# Substitutions in a nanobody against Delphacidae Protein C10

The target was Protein C10 from Delphacidae: MAMSDSNVNFTVETAKAALTDILATLNNEENSTKLEEAKENVGNDMLKMMQYIFPLVVQIQMDVIKKYGFADNREGIIQFTQHIVAMEKEDPCIADLHSQLRAIFLPPVSIATAASL

The starting nanobody, numbered sequentially along its chain: QVQLVESGGGLVQTGGSLRLSCAASGRTSDIFAMGWFRQAPGKEREFVSSILWYDPVAFYANSVKGRFTISRDNAKNTVYLQMNSLKAEDTAVYYCAALLEPLGPMNDPSKYDYWGQGTQVTVSS

The predicted pose of the binder on its target:
């Protein structure tokens, strides 16, 4: 996809749409069932969280970001996330949405510490 | 294509602190995550901590959570492991490793593509 020939850029508003779409996709009936099943196997074990939950979240992110002009591979997810990390420094809504995404695979204590500030 | 060099190991008393460094060179833009593993004599190499290269999301083994902190300086292509409240059980060779593929388990050493030479950490009473 040639992004340089268009007035369409990945903007703060498009980033909010993408993050919202990712979160909605993670919470749909099919994926919430997969996540619940994986969480039953994981319990409170962070190593199992890294093994079963995090890759599922990454896969769903890769599937969704295609709609927003990113490749559905390692390069695409890295580029997408770099945009989000840069934007969250300036936009509280981006920061909140990104925090909700991280909460799916991080322990509640870690999320509560980051989010409470 | 990625080279990793650890430093900062040494001898320290129980309760002490050490800071390990891992400098990455080569095709560092391919890195998805960096990890620290350790191997004590007679034991398998075990996961210690990892951090996403592009997002400062960190993961910890339960045995080091609250005592160890992983961080990164992408301008220097370097990750750090700050080790506080060290115990005799932390004695091991510590290895830095780079993971390129996002869909594999980050706590499985067989999934990491590049490894440093290791740095010895010895905790004595």
């Amino acid at each position: 996809m040639a992004m340089s020939d268009s007035n369409v850029n990945f903007t703060v508003e498009t980033a909010k749409a993408a993050l919202t779409d990712i979160l909605a996709t993670l919470n749909n009936e099919e994926n919430s069932t997969k996540l619940e099943e994986a969480k039953e196997n994981v319990g409170n074990d962070m190593l199992k969280m890294m093994q079963y939950i995090f890759p599922l979240v990454v896969q769903i992110q890769m599937d969704v970001i295609k709609k927003y002009g990113f490749a559905d591979n390692r390069e695409g997810i890295i580029q997408f996330t770099q945009h989000i990390v840069a934007m969250e420094k300036e936009d509280p809504c981006i920061a909140d949405l990104h925090s909700q995404l991280r909460a799916i695979f991080l322990p509640p204590v870690s999320i509560a510490t980051a989010a409470s500030l | 294509q990625v080279q990793l060099v650890e430093s900062g190991g040494g001898l320290v008393q129980t309760g002490g602190s050490l800071r390990l460094s891992c400098a990455a060179s080569g095709r560092t833009s391919d890195i998805f995550a960096m990890g620290w593993f350790r191997q004590a004599p007679g034991k398998e190499r075990e996961f210690v901590s990892s951090i996403l290269w592009y997002d400062p999301v960190a993961f910890y083994a339960n045995s080091v959570k609250g005592r160890f902190t992983i961080s990164r300086d992408n301008a220097k292509n370097t990750v750090y492991l700050q080790m506080n409240s060290l115990k005799a059980e932390d004695t091991a060779v510590y290895y830095c490793a780079a993971l390129l593929e996002p869909l594999g388990p980050m706590n499985d050493p067989s999934k990491y593509d590049y490894w440093g030479q290791g740095t010895q950490v010895t905790v004595s009473s």

All structures and binding outcomes here were computed, and none was tested by experiment.

## Step 1: Asp55Lys

Asp55, in the binder's CDR2, lay against target Thr81 and Val85 and formed a salt bridge with Arg102. Lysine here sent predicted binding sharply down against the incumbent (the best design so far), which was still the starting sequence. The variant could not be placed reliably on the target. Reversing the charge probably turned attraction to Arg102 into repulsion.

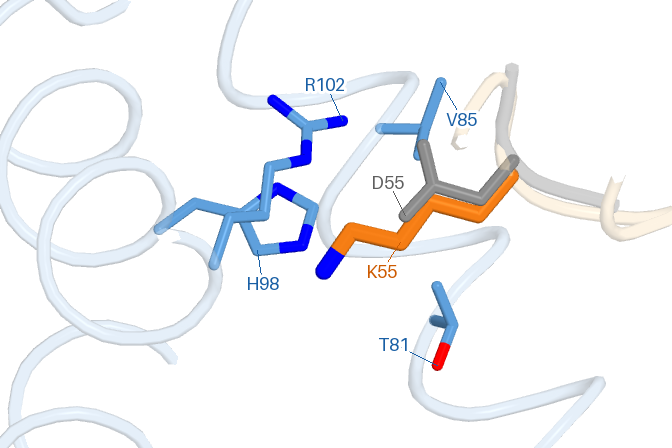
Asp55Lys laid onto the earlier design's pose near Thr81, Val85, His98 and Arg102, with the old side chain gray, the new one orange and target residues blue. Only one of the repeated predictions is pictured each time, with dashes for its possible hydrogen bonds; the discussion ignores those that don't recur across predictions.

## Step 2: Leu52Phe + Phe59Ser + Leu103Met

In CDR2, Leu52 touched target Phe54, while Phe59 covered Met50, Phe54, Phe105 and Leu106. Leu103 in CDR3 met target Val58, Gln59 and Met62. The substitutions likely made a looser binder than the incumbent and were dropped. No dependable pose emerged. Trading a broad aromatic ring for a small polar serine may have cost hydrophobic packing, although its effect was not isolated.

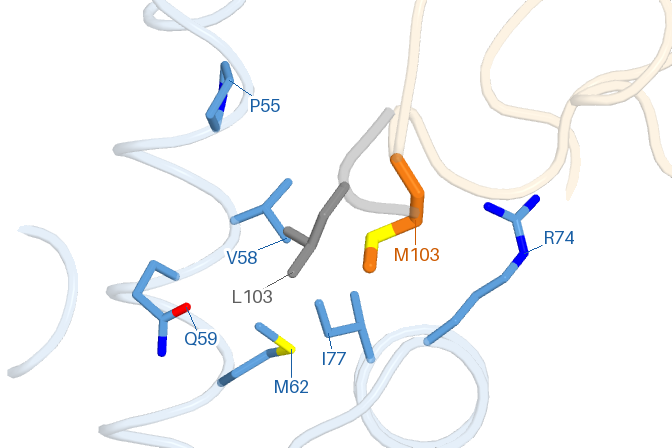
Leu103Met near target Pro55, Val58, Gln59 and Met62.

## Step 3: Val57Ile

Val57 in CDR2 rested on target Arg102 and Leu106. With isoleucine swapped in, the binder ended up weaker in the prediction, so valine stayed. The longer side chain kept both partners and also reached target Phe105. These contacts did not explain the decline.

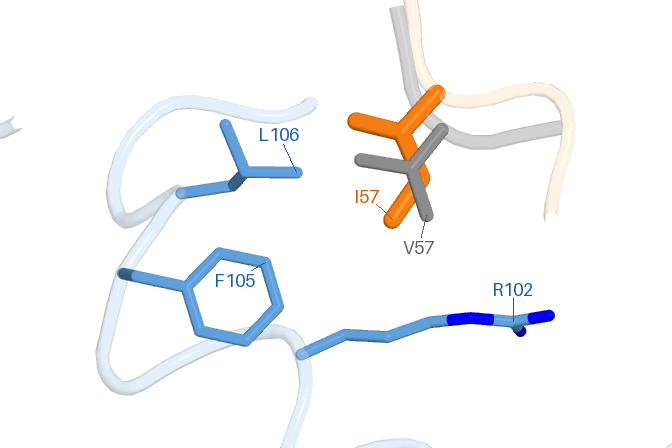
Val57Ile beside target Arg102, Phe105 and Leu106.

## Step 4: Leu100Asp

Leu100 in CDR3 hydrogen-bonded through its backbone to target Arg74. Aspartate yielded a binder predicted to grip less firmly than the incumbent, and was rejected. The backbone bond survived, but no salt bridge formed. Binder Pro102 gained target Met62, while binder Asp55 and Val57 lost packing against Val85 and Arg102, respectively. The new carboxylate may have paid to shed water without finding a charged partner.

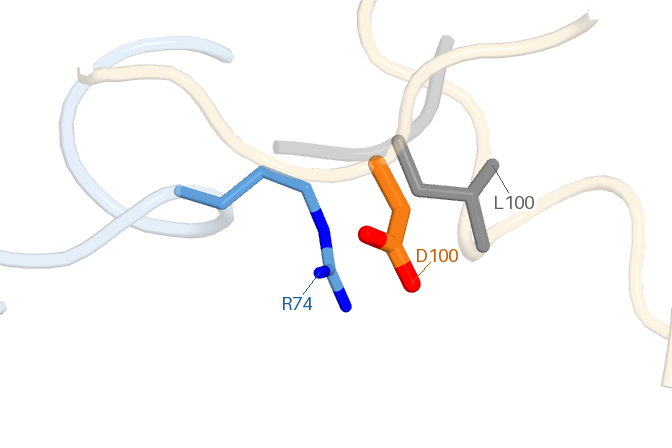
Leu100Asp beside target Arg74.

## Step 5: Leu52Ala + Leu100Val + Leu103Phe

These three binder leucines contacted, in order, target Phe54, Arg74 and the patch of Val58, Gln59 and Met62. With all three replaced, predicted binding was far weaker than for the incumbent, which stood. The binding pose was uncertain. Alanine may have left a cavity, or the stiff phenylalanine ring may have fitted poorly where leucine had nestled.

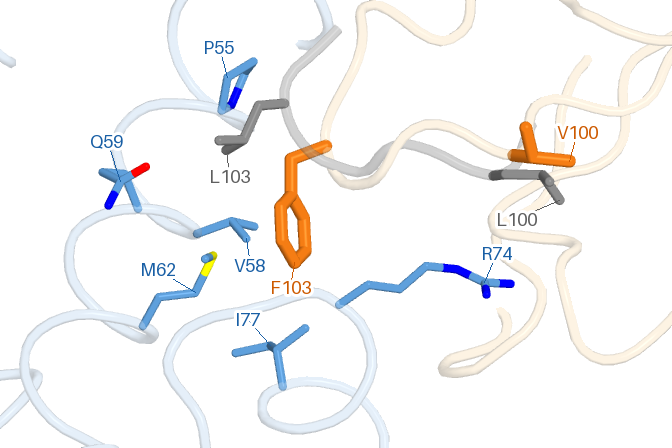
Leu103Phe and Leu100Val with target Val58, Gln59, Met62 and Arg74.

## Step 6: Asp30Ser + Tyr54Phe + Leu103Gly

Asp30 in CDR1 formed a salt bridge with target Arg74, Tyr54 in CDR2 lay on Ile78 and Thr81, and Leu103 covered the patch around Val58. Predicted binding fell steeply against the incumbent, and the set was discarded. No trustworthy complex was obtained. Removing a charge, a hydroxyl and an entire hydrophobic side chain together probably stripped away too much, with no single cause identifiable.

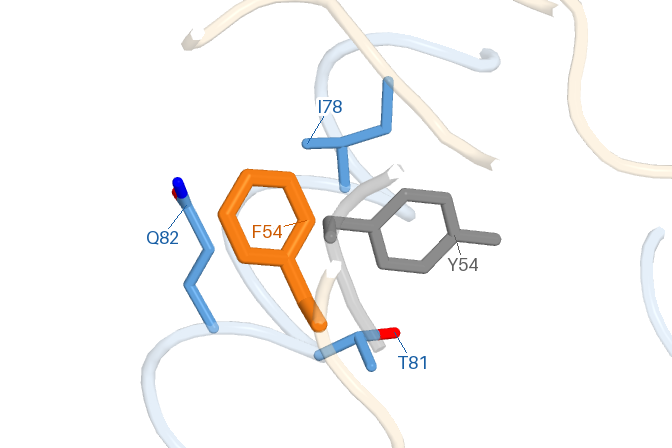
Tyr54Phe near target Ile78, Thr81 and Gln82.

## Step 7: Leu100Trp + Asp108Glu

In CDR3, Leu100 offered its backbone bond to target Arg74, and Asp108 had no lasting target contact. The pair likely made a tighter binder and became the new incumbent.

Trp100 kept the bond and added packing against Arg74, while Glu108 hydrogen-bonded to target Gln51. Binder Val57 also gained target Phe105, and binder Phe59 gained Met46. An indole ring offers arginine a broad, electron-rich face, and glutamate reaches one carbon farther than aspartate. Either feature could have contributed.

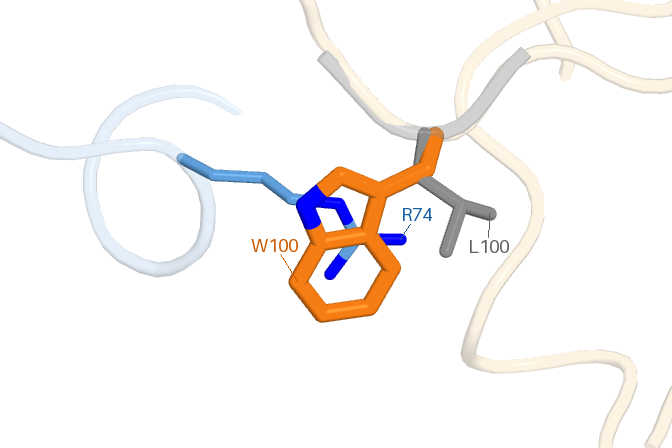
Leu100Trp beside target Arg74.

## Step 8: Asp55Gly + Phe59Lys + Trp100Asp

Binder Asp55 now hydrogen-bonded to target His98 alongside its earlier contacts. Phe59 covered target Met46, Met50, Phe54 and Phe105, and Trp100 lay against Arg74. Once the three substitutions were swapped in, the modelled binder was much weaker, leaving the incumbent unchanged. Its position on the target was unresolved. Plausibly, it suffered from losing a salt bridge and two aromatic rings while presenting a charge to a hydrophobic patch.

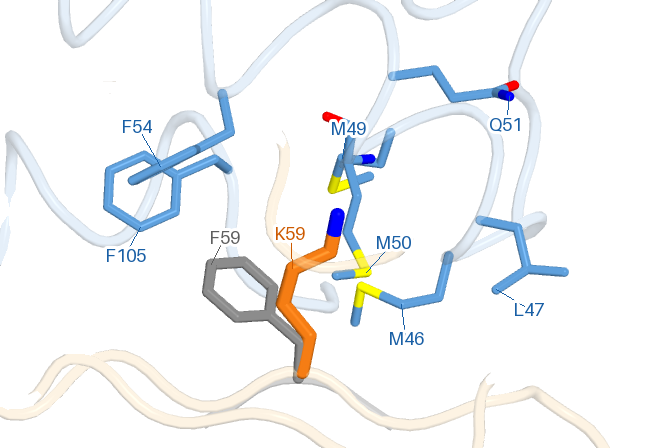
Phe59Lys laid onto the earlier design's pose near target Met46, Met50, Phe54 and Phe105.

## Step 9: Leu52Ile + Tyr54Glu + Gly104Pro

Binder Leu52 touched target Phe54, Tyr54 lay on Ile78 and Gln82, and Gly104 in CDR3 only grazed Met50 and Pro55. The combination yielded a binder expected to hold far less firmly than the incumbent, and was set aside. Again, no reliable pose was found. Glutamate may have been a poor cover for Ile78, and proline may have forbidden a loop shape that glycine allowed.

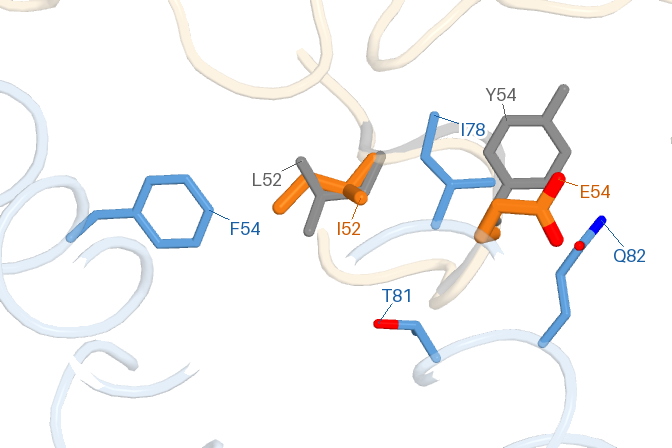
Tyr54Glu and Leu52Ile laid onto the earlier design's pose near target Phe54, Ile78, Thr81 and Gln82.

## Step 10: Asp30Gln

In the incumbent, binder Asp30 contacted target Arg74 through a backbone hydrogen bond. With glutamine in place, predicted binding was weaker, so aspartate remained. That bond persisted, but binder Trp100 lost its own bond to Arg74, and binder Phe32 exchanged target Ile78 for Val58. The negative charge may have helped organize the loops around the arginine.

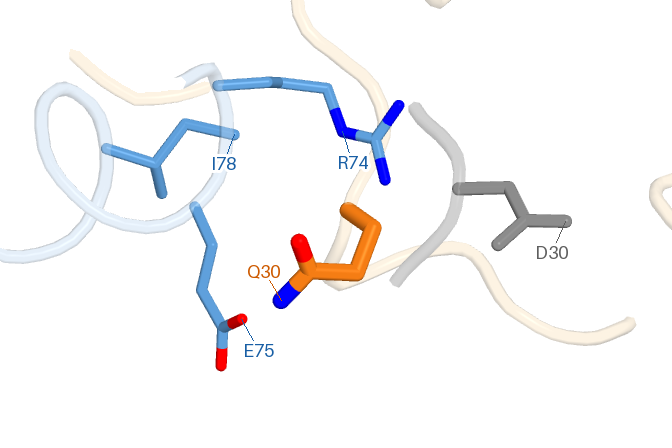
Asp30Gln near target Arg74, Glu75 and Ile78.

## Step 11: Phe32Tyr + Val57Ile + Met106Pro

Phe32 in CDR1 touched target Phe54 and Ile78, Val57 met Arg102, Phe105 and Leu106, and Met106 in CDR3 lay on Met50 and Phe54. Predicted binding rose against the incumbent, and all three substitutions were carried forward.

Tyr32 retained only Ile78 and Ile57 only Arg102, while Pro106 kept both partners. Elsewhere, binder Pro102 gained target Ile77, Leu103 gained Pro55, and Phe59 lost Phe105. Binder Asn107 traded packing on target Leu47 for a hydrogen bond to its backbone. Proline may have steadied CDR3, but no substitution could be credited individually, and Val57Ile alone had been unfavorable in step 3.

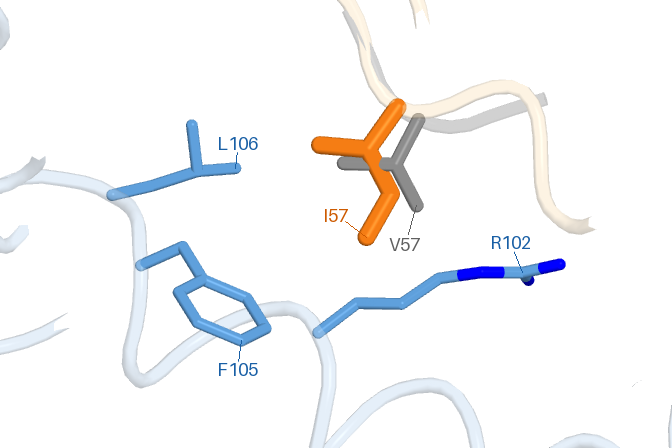
Val57Ile with target Arg102, Phe105 and Leu106.

## Step 12: Asn107Val

Asn107 in CDR3 bonded to the backbone of target Leu47 and lay against Met50 and Gln51. Valine likely made the binder tighter, and this variant became the incumbent. Val107 gave up the hydrogen bond and packed against Leu47 and Met50. Because it was the only substitution, the gain belonged to it: a compact nonpolar group apparently suited these hydrophobic residues better than an amide did.

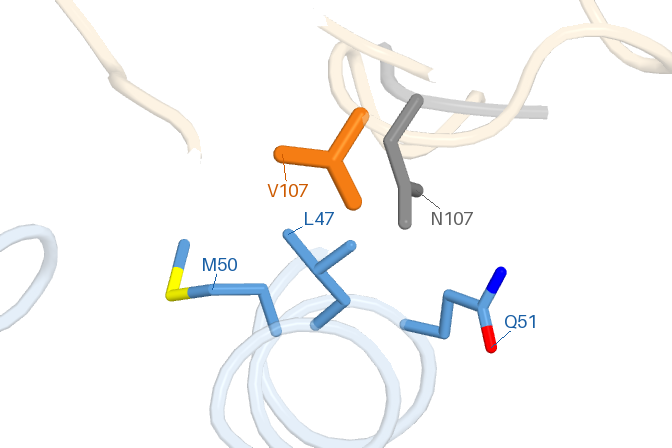
Asn107Val beside target Leu47, Met50 and Gln51.

## Step 13: Trp100Leu + Pro105Thr

In CDR3, Trp100 bonded to and packed against target Arg74, while Pro105 touched Gln51 and Pro55. Swapping in leucine and threonine left a far weaker binder in the prediction, and neither was kept.

Leu100 retained only the backbone bond, and Thr105 only Gln51. In CDR1, Ser29 lost its bond to Arg74, Asp30 gained packing and a salt bridge there, and Tyr32 shifted from target Ile78 to Phe54. The salt bridge evidently did not compensate, perhaps because both ring packing and loop rigidity were lost.

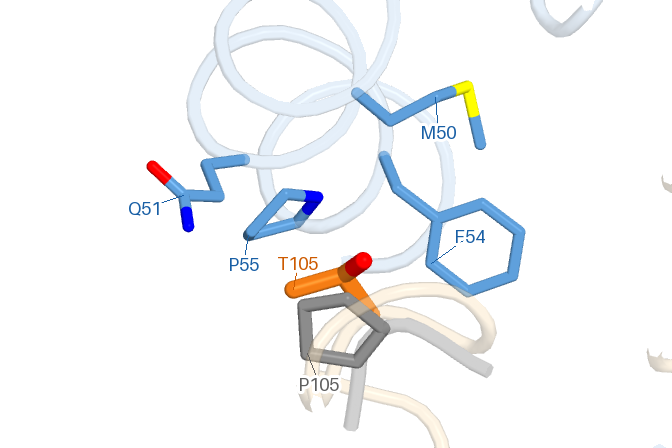
Pro105Thr near target Met50, Gln51, Phe54 and Pro55.

## Step 14: Ile31Phe + Pro106Leu

Ile31 in CDR1 merely brushed target Arg74, and Pro106 now rested on Phe54. The substitutions yielded a binder predicted to grip much less firmly, so the incumbent held. Both new residues kept the same contacts. Binder Ser29 lost its bond to Arg74, while Tyr32 gained target Phe54 and framework Phe47 gained Met50. Such modest changes hardly explained the large drop, though losing proline may have loosened CDR3.

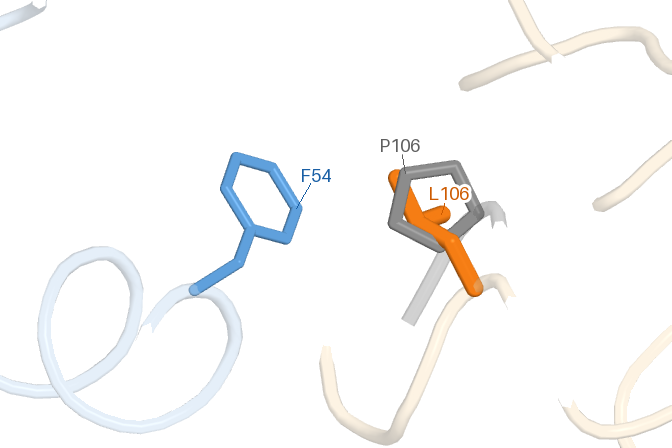
Pro106Leu beside target Phe54.

## Step 15: Tyr32Trp + Leu103Phe + Pro106Leu

Binder Tyr32 touched target Ile78, Leu103 spanned Pro55, Val58, Gln59 and Met62, and Pro106 met Phe54. With the larger residues in place, computed binding was far weaker than for the incumbent, and they were rejected. Trp32 added target Ile77, which binder Pro102 lost. Phe103 lost Pro55, and Leu106 moved from Phe54 to Met50. The extra bulk may have displaced existing packing instead of extending it.

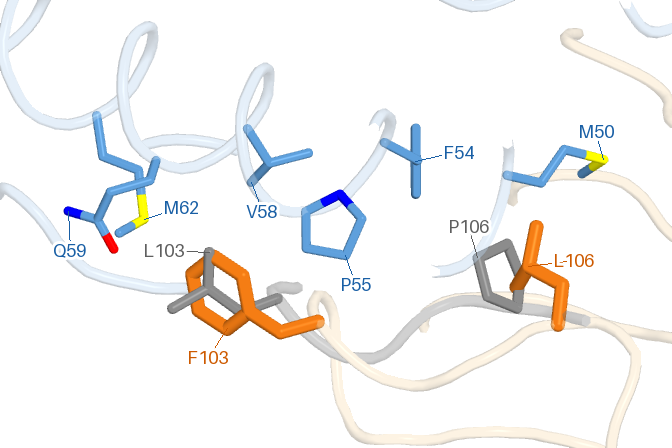
Leu103Phe and Pro106Leu with target Met50, Phe54, Pro55, Val58, Gln59 and Met62.

## Step 16: Pro106Trp + Val107Phe

Binder Pro106 lay on target Phe54, and Val107 on Leu47 and Met50. The two aromatics brought predicted binding down against the incumbent and were not adopted. Trp106 added Met50, while Phe107 exchanged Met50 for Gln51. Binder Glu108 lost its hydrogen bond to Gln51, and Pro102 lost target Ile77, suggesting that the large rings had shifted CDR3.

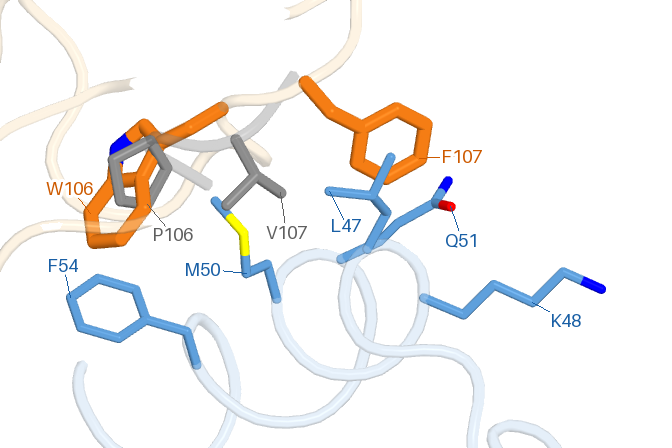
Val107Phe and Pro106Trp near target Leu47, Met50, Gln51 and Phe54.

## The resulting design

The best design came from step 12 and carried Phe32Tyr + Val57Ile + Leu100Trp + Met106Pro + Asn107Val + Asp108Glu. Its interface was modelled with confidence, and its predicted binding was far stronger than that of the starting nanobody.

Its sequence: QVQLVESGGGLVQTGGSLRLSCAASGRTSDIYAMGWFRQAPGKEREFVSSILWYDPIAFYANSVKGRFTISRDNAKNTVYLQMNSLKAEDTAVYYCAALWEPLGPPVEPSKYDYWGQGTQVTVSS

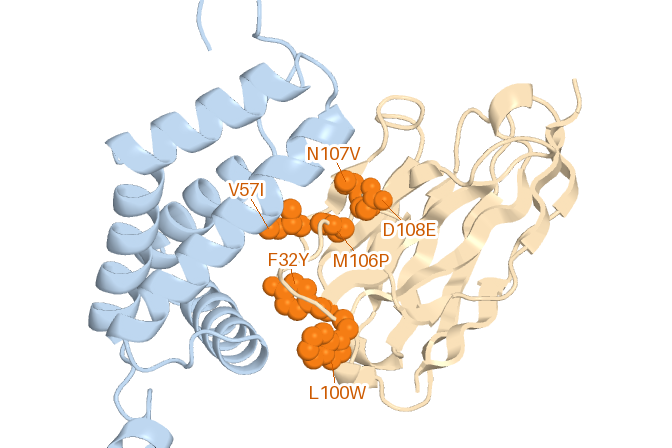
The final complex, with the target pale blue, the binder pale orange and side chains that differ from the start as orange spheres.

## What this target wants from a binder

The predictions favored nonpolar cover for the target's largely helical surface. Binder Leu52, Phe59 and Pro106 surrounded target Phe54, Leu103 spanned the patch from Pro55 to Met62, and Tyr32 and Tyr54 covered Ile78. At binder position 107, a small hydrophobic residue was preferred to an amide against target Leu47 and Met50.

The target's two interface arginines were best served by acidic and aromatic neighbors. Arg102 paired with binder Asp55, while Arg74 took backbone hydrogen bonds from binder residues 29, 30 and 100, with aspartate favored at 30 and a tryptophan ring at 100. Binder Glu108 supplied a polar partner for target Gln51.

Single substitutions argued against lysine at binder position 55, glutamine at 30 and aspartate at 100. Combined substitutions argued, less specifically, against polar residues at 59, replacing Leu52, Leu103 or the prolines at 105 and 106, and crowding 106 and 107 with aromatics. Throughout, an added contact was no guarantee of stronger predicted binding.